Nanobody mutants against the exodeoxyribonuclease 7 small subunit

A helical arginine, approached by both a lysine and an aspartate of the starting nanobody, stood out in the modelled site on the exodeoxyribonuclease 7 small subunit from Actinomycetes. The rest of this largely helical surface included glutamates, further arginines, serines and aliphatic side chains. All structures and binding outcomes described here came from computation, and none from experiment.

Target sequence: MTPSSKDAPSTAQRAASYESARDELAEVVARLEAGGLSLDESLTLWERGEKLAAICTRFLDGARERVEQALRTAPDSGAADAGGDEPEA

Starting nanobody (VHH): EVQLVESGGGLVQAGGSLRLSCAASGFTFRIHKMGWYRQAPGKQRVVVASISFDGKTDYPDSVKGRFTISRDNAKNTVYLQMNSLKPEDTAVYYCAKSLVPSLDEGTHWGQGTQVTVSS

Predicted complex (target, then binder):
Amino acid sequence: MTPSSKDAPSTAQRAASYESARDELAEVVARLEAGGLSLDESLTLWERGEKLAAICTRFLDGARERVEQALRTAPDSGAADAGGDEPEA
Amino acid sequence: EVQLVESGGGLVQAGGSLRLSCAASGFTFRIHKMGWYRQAPGKQRVVVASISFDGKTDYPDSVKGRFTISRDNAKNTVYLQMNSLKPEDTAVYYCAKSLVPSLDEGTHWGQGTQVTVSS
């Protein structure tokens, strides 16, 4: 097992990747709306847009899951008093 | 096949300037966001400039005001003008097709071009 370190991907690095994907997605949409593209160019941008949207969705789902896990586990894993019972499983 | 070829690196004194070029081929350059990354020894590759298809640019604070990205869609080329260079700018500089590395898994980086800034 490897201990956590500053070299591991951070929350800040993941957030920066989301922001980049969100920004590029907006640019792809703007380009498609502007028109003047060949069918092949439009399909290329559409495919990139789909991938960018999936990246954004994965980030947002991950953030939601972390919040839900924190809310679910906080009463059971808090200070010694709050987490007095051990899980039976 | 996507190819990105960086050039223009070299050795320069602190305070000096360099202009990097990236010749792109194998994709429709004019519809893609382009960026420059750098990687110093022992560090992660980080973005230092981006330019959208319509010419909008962005920079991290560490280089803002010193670096300027530009593009020439007629030549399928992106440039990085680096002024007021510091030893901290020493790195291999890479051109990239996107600022989202996972977007093009196996995204083609060029071979990179070494920039060395002596104190």

Residues were numbered sequentially along each chain, without an antibody scheme. At the start, the binder's CDR1 reached target Glu24, Glu27, Glu41, Leu45 and the arginine, Arg48. CDR2 lay against target Glu27 and Arg31, while CDR3 spanned Ser20, Ala21, Glu24, Arg48, Lys51 and Leu52. Each mutation was made in the binder, on the best design so far, and judged against that design.

1. The CDR1 mutation p.Lys33Ser was predicted to impair binding. Lys33 had rested against target Glu24 and Glu27 and formed a salt bridge with the latter, whereas the mutant could not be placed reliably. A short, neutral side chain was probably a poor substitute for a long, positive one at this acidic patch.

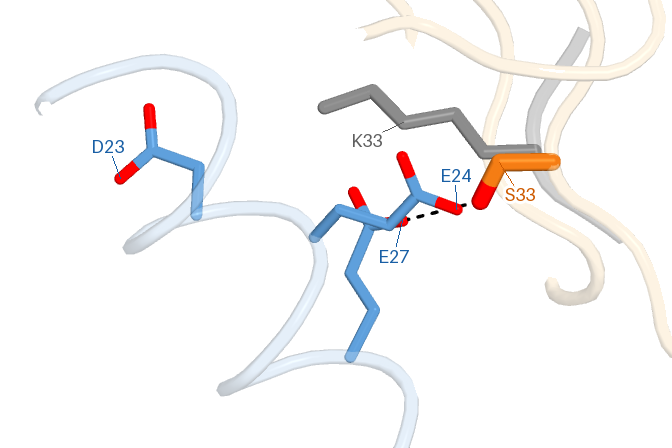
Close-up of p.Lys33Ser, with the old side chain in gray, the new one in orange, and target Asp23, Glu24 and Glu27 in blue. Only one of the repeated predictions is pictured each time, with dashes for its possible hydrogen bonds; the description keeps to bonds found in a majority of the models.

2. In CDR2, p.Phe53Arg scored below the starting design. The phenyl ring had lain against target Glu27 and Arg31, and no dependable arrangement emerged with arginine. Although arginine could in principle pair with the glutamate, it may have been repelled by the neighboring Arg31.

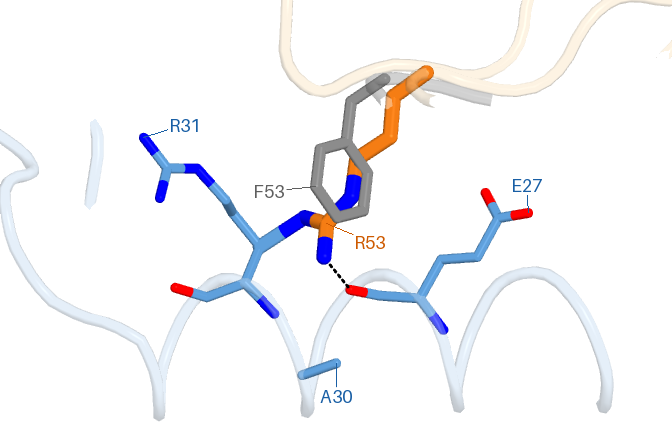
The p.Phe53Arg mutation beside target Glu27, Ala30 and Arg31.

3. The CDR3 mutant p.Lys97Trp was inferior by the score. Lys97 had held its positive charge near target Arg48, so a neutral replacement might have relieved repulsion, yet the mutant's position on the target was uncertain. The contacts did not explain the loss.

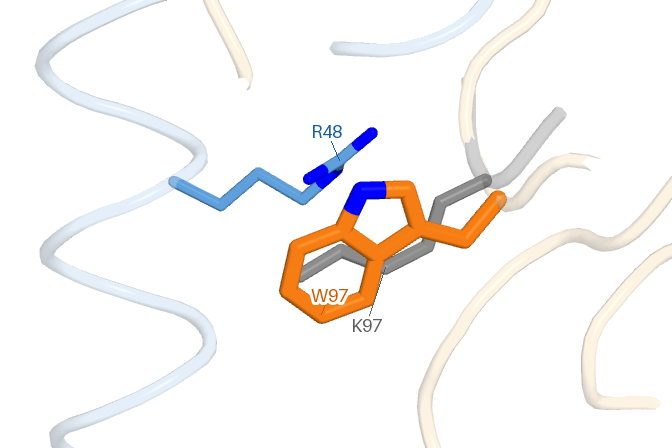
The p.Lys97Trp mutation with target Arg48.

4. A predicted loss followed p.Val100Phe, also in CDR3. Valine had fitted against target Ser20, Ala21 and Leu52. The mutant gave no trustworthy complex, possibly because an aromatic ring was too large for that space.

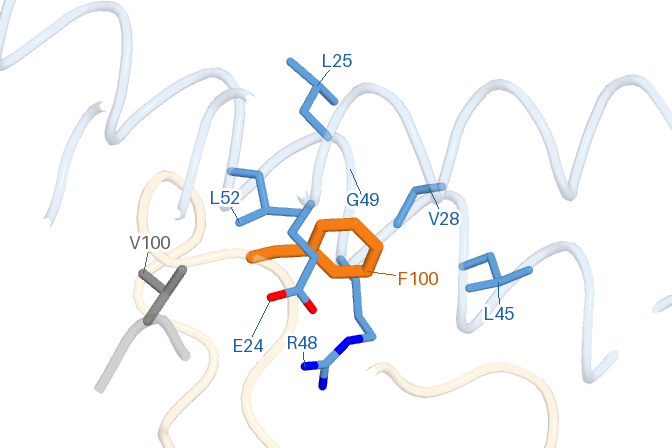
The p.Val100Phe mutant laid onto the earlier design's pose, among target residues including Glu24, Leu25, Arg48 and Leu52.

5. The CDR3 mutation p.Ser98Asp was predicted to improve binding greatly. Serine had hydrogen-bonded to target Glu24. Aspartate instead lay against target Arg48, forming a salt bridge and a backbone hydrogen bond, which apparently outweighed its closeness to the negative Glu24. The nanobody also shifted on the target. Binder Lys33 traded its salt bridge with Glu27 for a hydrogen bond to target Ser20, binder Ser52 gained a hydrogen bond to Glu27, and binder Phe53 reached target Val28. Arg48 lost its packing with binder His32 and its unfavorable proximity to binder Lys97, so the benefit may have been spread across the interface. This mutant became the best design so far.

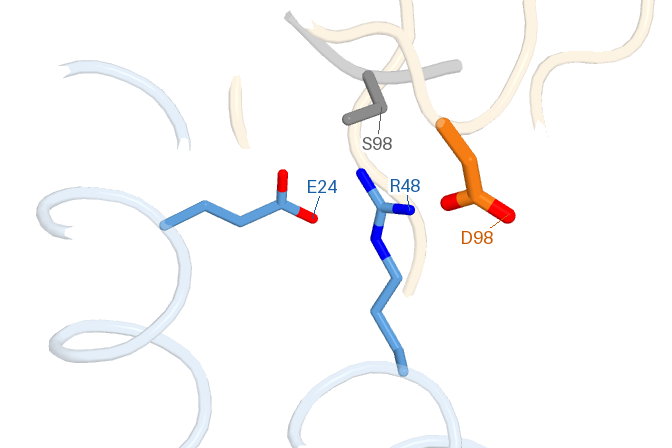
The p.Ser98Asp mutation with target Glu24 and Arg48.

6. Made on the Asp98 design, p.Lys33Asn in CDR1 scored far below it. Lysine had hydrogen-bonded to target Ser20 and lain along Glu24, while the mutant had no well-defined placement. Like serine, asparagine presumably lacked the reach and charge suited to this spot.

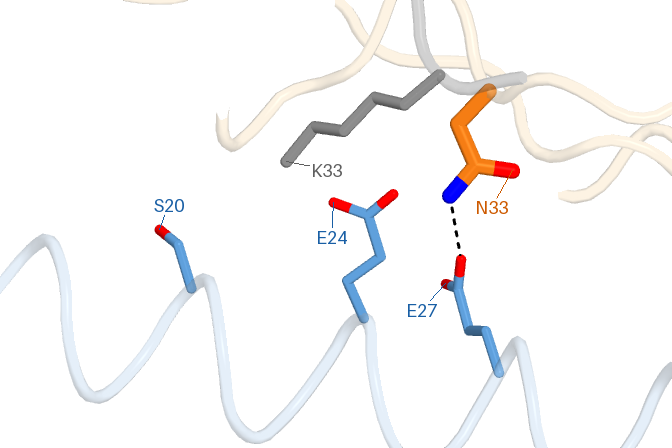
The p.Lys33Asn mutation near target Ser20, Glu24 and Glu27.

7. With p.Pro101Ser in CDR3, the nanobody was expected to be a much weaker binder. Proline had sat against target Ser20 and made a backbone hydrogen bond with Ser17. The mutant complex was unreliable, and one plausible reason was that the rigid proline ring had held the loop in shape.

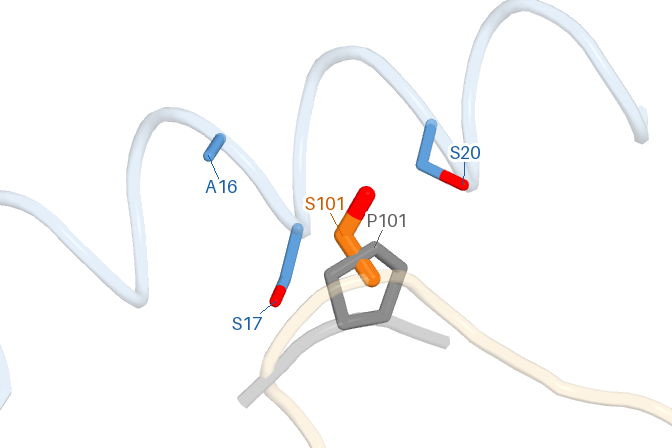
The p.Pro101Ser mutation beside target Ala16, Ser17 and Ser20.

8. The CDR3 mutation p.Asp98Tyr brought a large predicted loss. It replaced the carboxylate paired with target Arg48 by a bulky neutral ring, and the model settled on no convincing complex. Removal of the salt bridge was a likely cause.

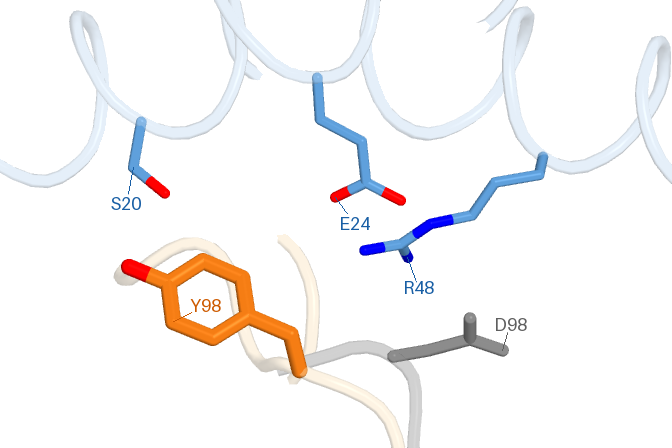
The p.Asp98Tyr mutant superimposed on the earlier design's pose, with target Ser20, Glu24 and Arg48.

9. In CDR1, p.Ile31His was inferior by the score. Isoleucine had contacted target Glu41, Thr44 and Leu45. Histidine stayed against Glu41 and Leu45 and added a hydrogen bond to Glu41, but gave up Thr44. The new bond seemingly did not make up for the fit of a branched, nonpolar side chain.

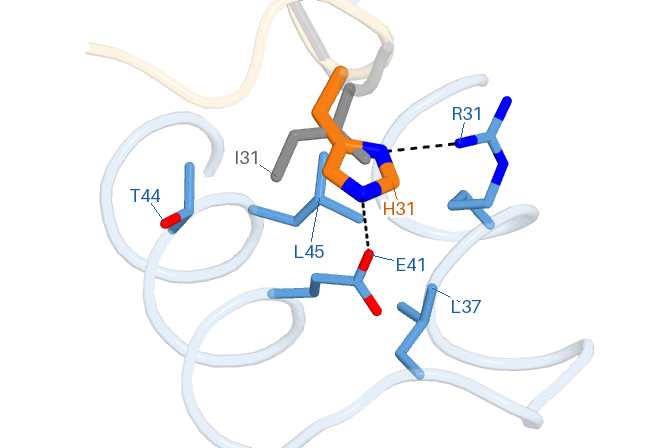
The p.Ile31His mutation among target Arg31, Leu37, Glu41, Thr44 and Leu45.

10. The CDR3 mutation p.Leu103Thr was predicted to impair binding. Leucine had packed against target Ser17 and Ile55, whereas threonine only grazed Ile55. The shorter, more polar side chain probably buried less of that hydrophobic residue.

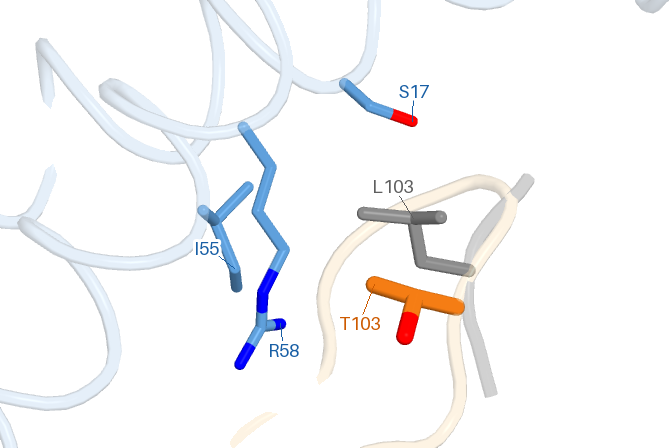
The p.Leu103Thr mutation with target Ser17, Ile55 and Arg58.

11. Further along CDR3, p.Glu105Met scored far below the best design so far. Glutamate had formed a salt bridge with target Arg58, and the mutant could not be positioned with confidence. Methionine offered similar length without the charge, which suggested that the charge mattered.

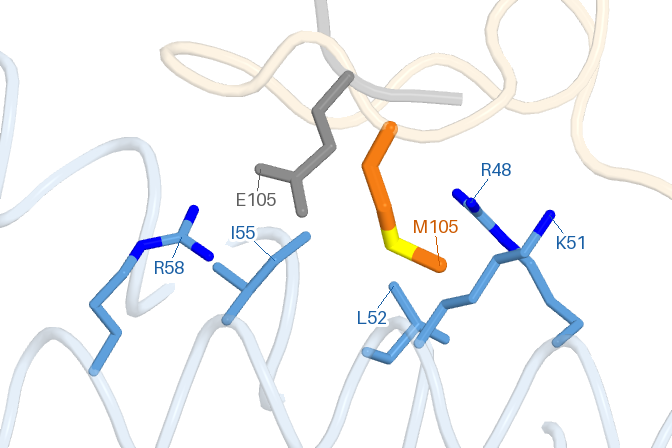
The p.Glu105Met mutant laid onto the earlier design's pose, with target residues including Lys51, Ile55 and Arg58.

12. A predicted loss accompanied p.Ser102Gly in CDR3. Serine had brushed target Gln13 and Ser17, and glycine kept only the faint contact with Ser17. Binder Lys33 also lost its hydrogen bond to target Ser20, so added loop flexibility may have loosened the interface elsewhere.

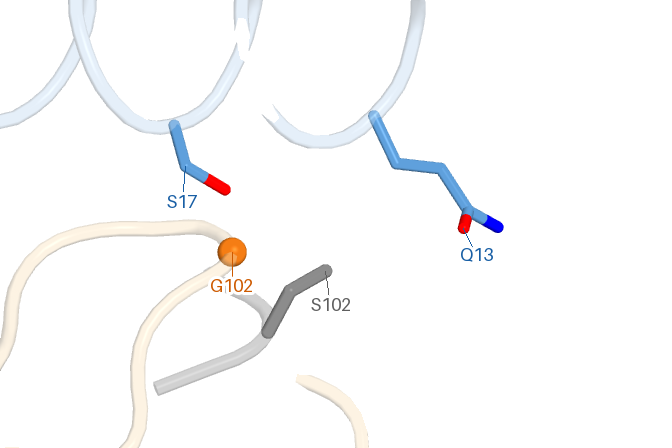
The p.Ser102Gly mutation near target Gln13 and Ser17.

13. The CDR3 mutant p.Asp98Gln was expected to be a far weaker binder. Aspartate's salt bridge to target Arg48 was no longer possible, and no reliable binding mode was found. As with serine and tyrosine, the ability to hydrogen-bond appeared insufficient without a negative charge.

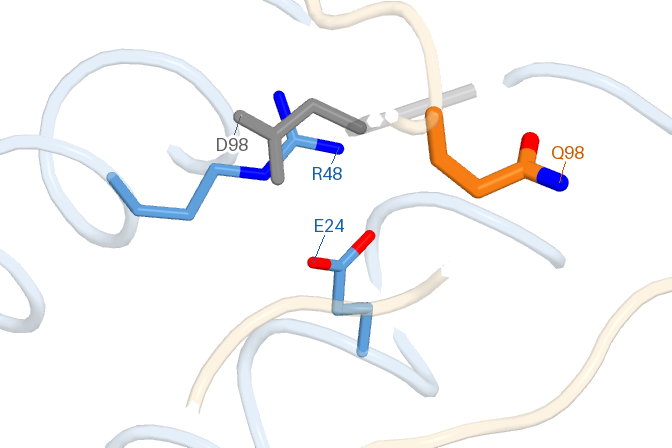
The p.Asp98Gln mutant overlaid on the earlier design's pose, with target Glu24 and Arg48.

14. By the score, p.Leu103Ala in CDR3 was greatly inferior. Leucine's contacts with target Ser17 and Ile55 gave way to an uncertain complex. Alanine cut the side chain back further than threonine had, and the larger penalty was consistent with a need for nonpolar bulk.

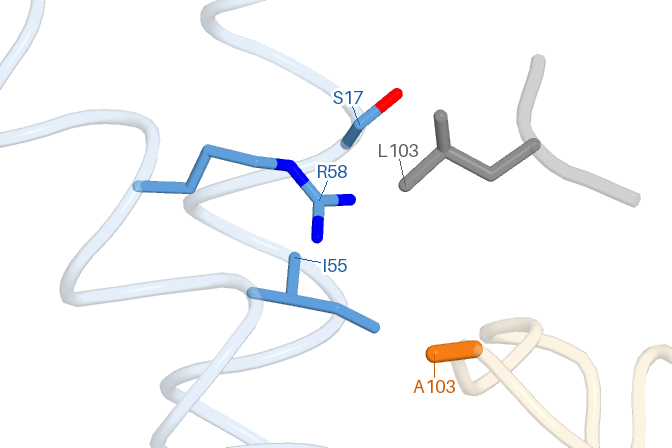
The p.Leu103Ala mutant laid onto the earlier design's pose, beside target Ser17, Ile55 and Arg58.

15. At the same position, p.Leu103Glu was predicted to impair binding severely. The mutant had no credible placement. Glutamate was long enough to stand in for leucine, but a carboxylate against the hydrophobic target Ile55 would probably have been costly to bury.

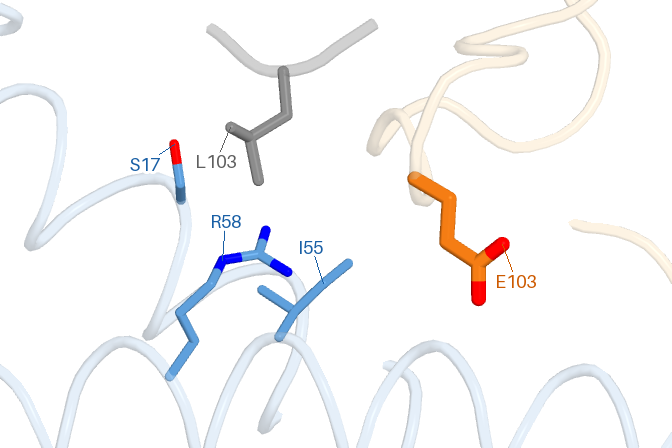
The p.Leu103Glu mutant superimposed on the earlier design's pose, with target Ser17, Ile55 and Arg58.

16. The CDR3 mutation p.Glu105Trp gave a large predicted loss. It removed the acidic partner of target Arg58 and left the complex poorly defined. A large aromatic surface, like methionine before it, apparently could not replace the ion pair.

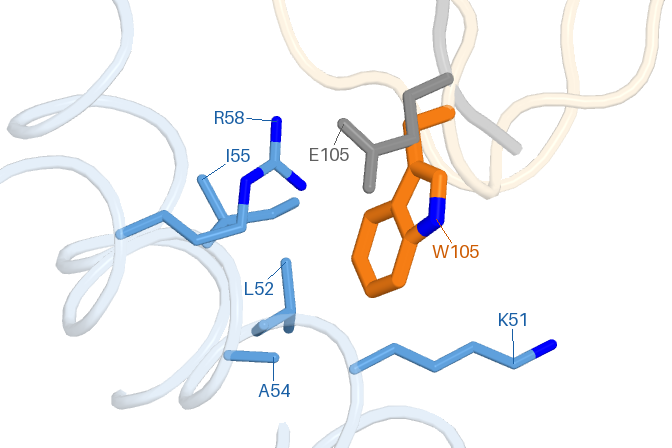
The p.Glu105Trp mutation among target Lys51, Leu52, Ala54, Ile55 and Arg58.

17. In CDR1, p.His32Tyr scored far below the best design so far. Histidine had made only a glancing contact with target Thr44, yet the mutant could not be seated reliably. So slight a contact did not account for the size of the loss.

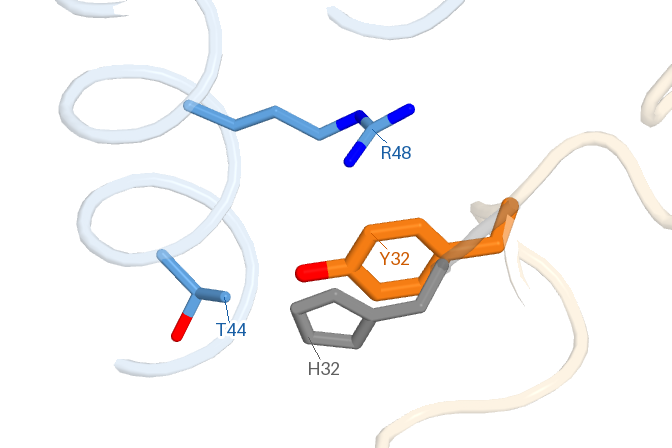
The p.His32Tyr mutation with target Thr44 and Arg48.

18. The CDR3 mutant p.Ser102Phe was superior by the score. Where serine had merely skimmed target Gln13 and Ser17, phenylalanine packed against Gln13 and Ala16. The ring probably covered helix surface beyond the reach of serine or glycine. Phe102 was carried forward together with Asp98.

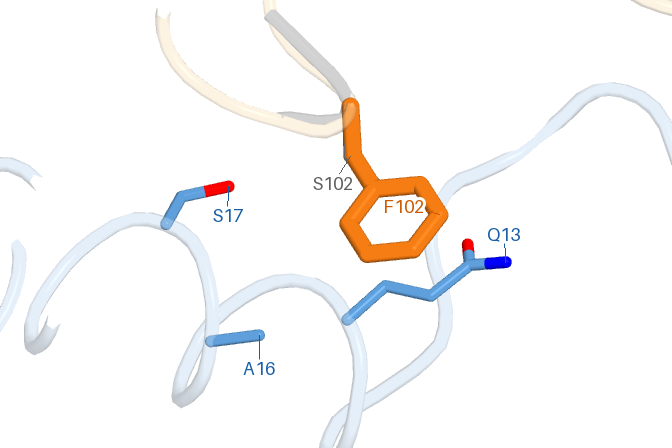
The p.Ser102Phe mutation beside target Gln13, Ala16 and Ser17.

19. In CDR2, p.Phe53Leu produced a predicted gain and was kept. Phenylalanine had by then rested only on target Arg31. Leucine contacted both Glu27 and Arg31 and made a backbone hydrogen bond with the latter, while binder Asp54 gained packing and a backbone hydrogen bond with Glu27. A smaller side chain that remained nonpolar may have let the loop settle closer to the helix.

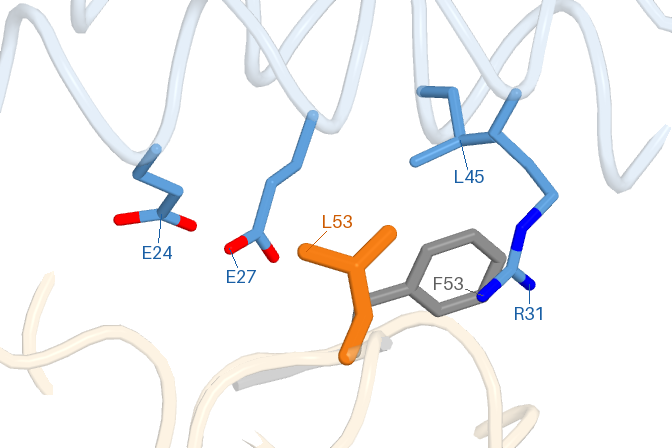
The p.Phe53Leu mutation among target Glu24, Glu27, Arg31 and Leu45.

The best design overall was p.Phe53Leu/p.Ser98Asp/p.Ser102Phe. It scored far above the starting design, and its interface was predicted with confidence.

Final sequence: EVQLVESGGGLVQAGGSLRLSCAASGFTFRIHKMGWYRQAPGKQRVVVASISLDGKTDYPDSVKGRFTISRDNAKNTVYLQMNSLKPEDTAVYYCAKDLVPFLDEGTHWGQGTQVTVSS

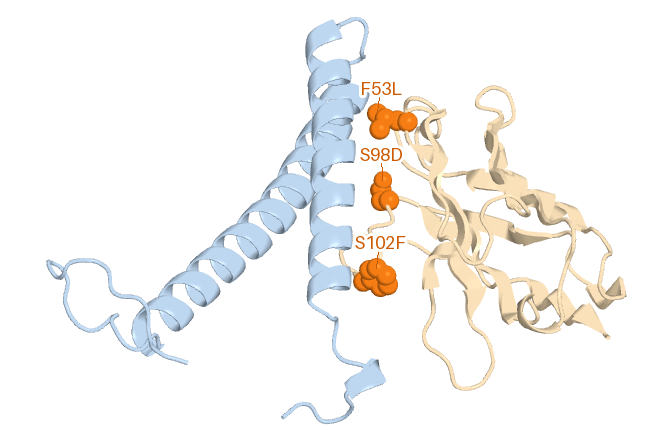
The whole final complex, with the target in pale blue, the binder in pale orange and the side chains that differ from the start as orange spheres.

The predictions favored a binder that met two target arginines with acidic CDR3 residues, Asp98 for Arg48 and Glu105 for Arg58. Every neutral residue tried at either position scored far lower. They also favored a long, positive lysine at binder position 33, beside target Ser20 and Glu24. Binder Arg30 and Asp54 formed further salt bridges with target Glu41 and Arg31, respectively, but were never varied.

Around these charges, the predictions favored nonpolar side chains of suitable size: binder Ile31 against target Thr44 and Leu45, Leu53 against Glu27 and Arg31, Pro101 against Ser20, Phe102 against Gln13 and Ala16, and Leu103 against Ser17 and Ile55. They argued against shortening binder residue 33 or 103, placing arginine at 53 or glutamate at 103, making 31 polar, adding flexibility at 101 or 102, and introducing large aromatic residues at 32, 97 or 100.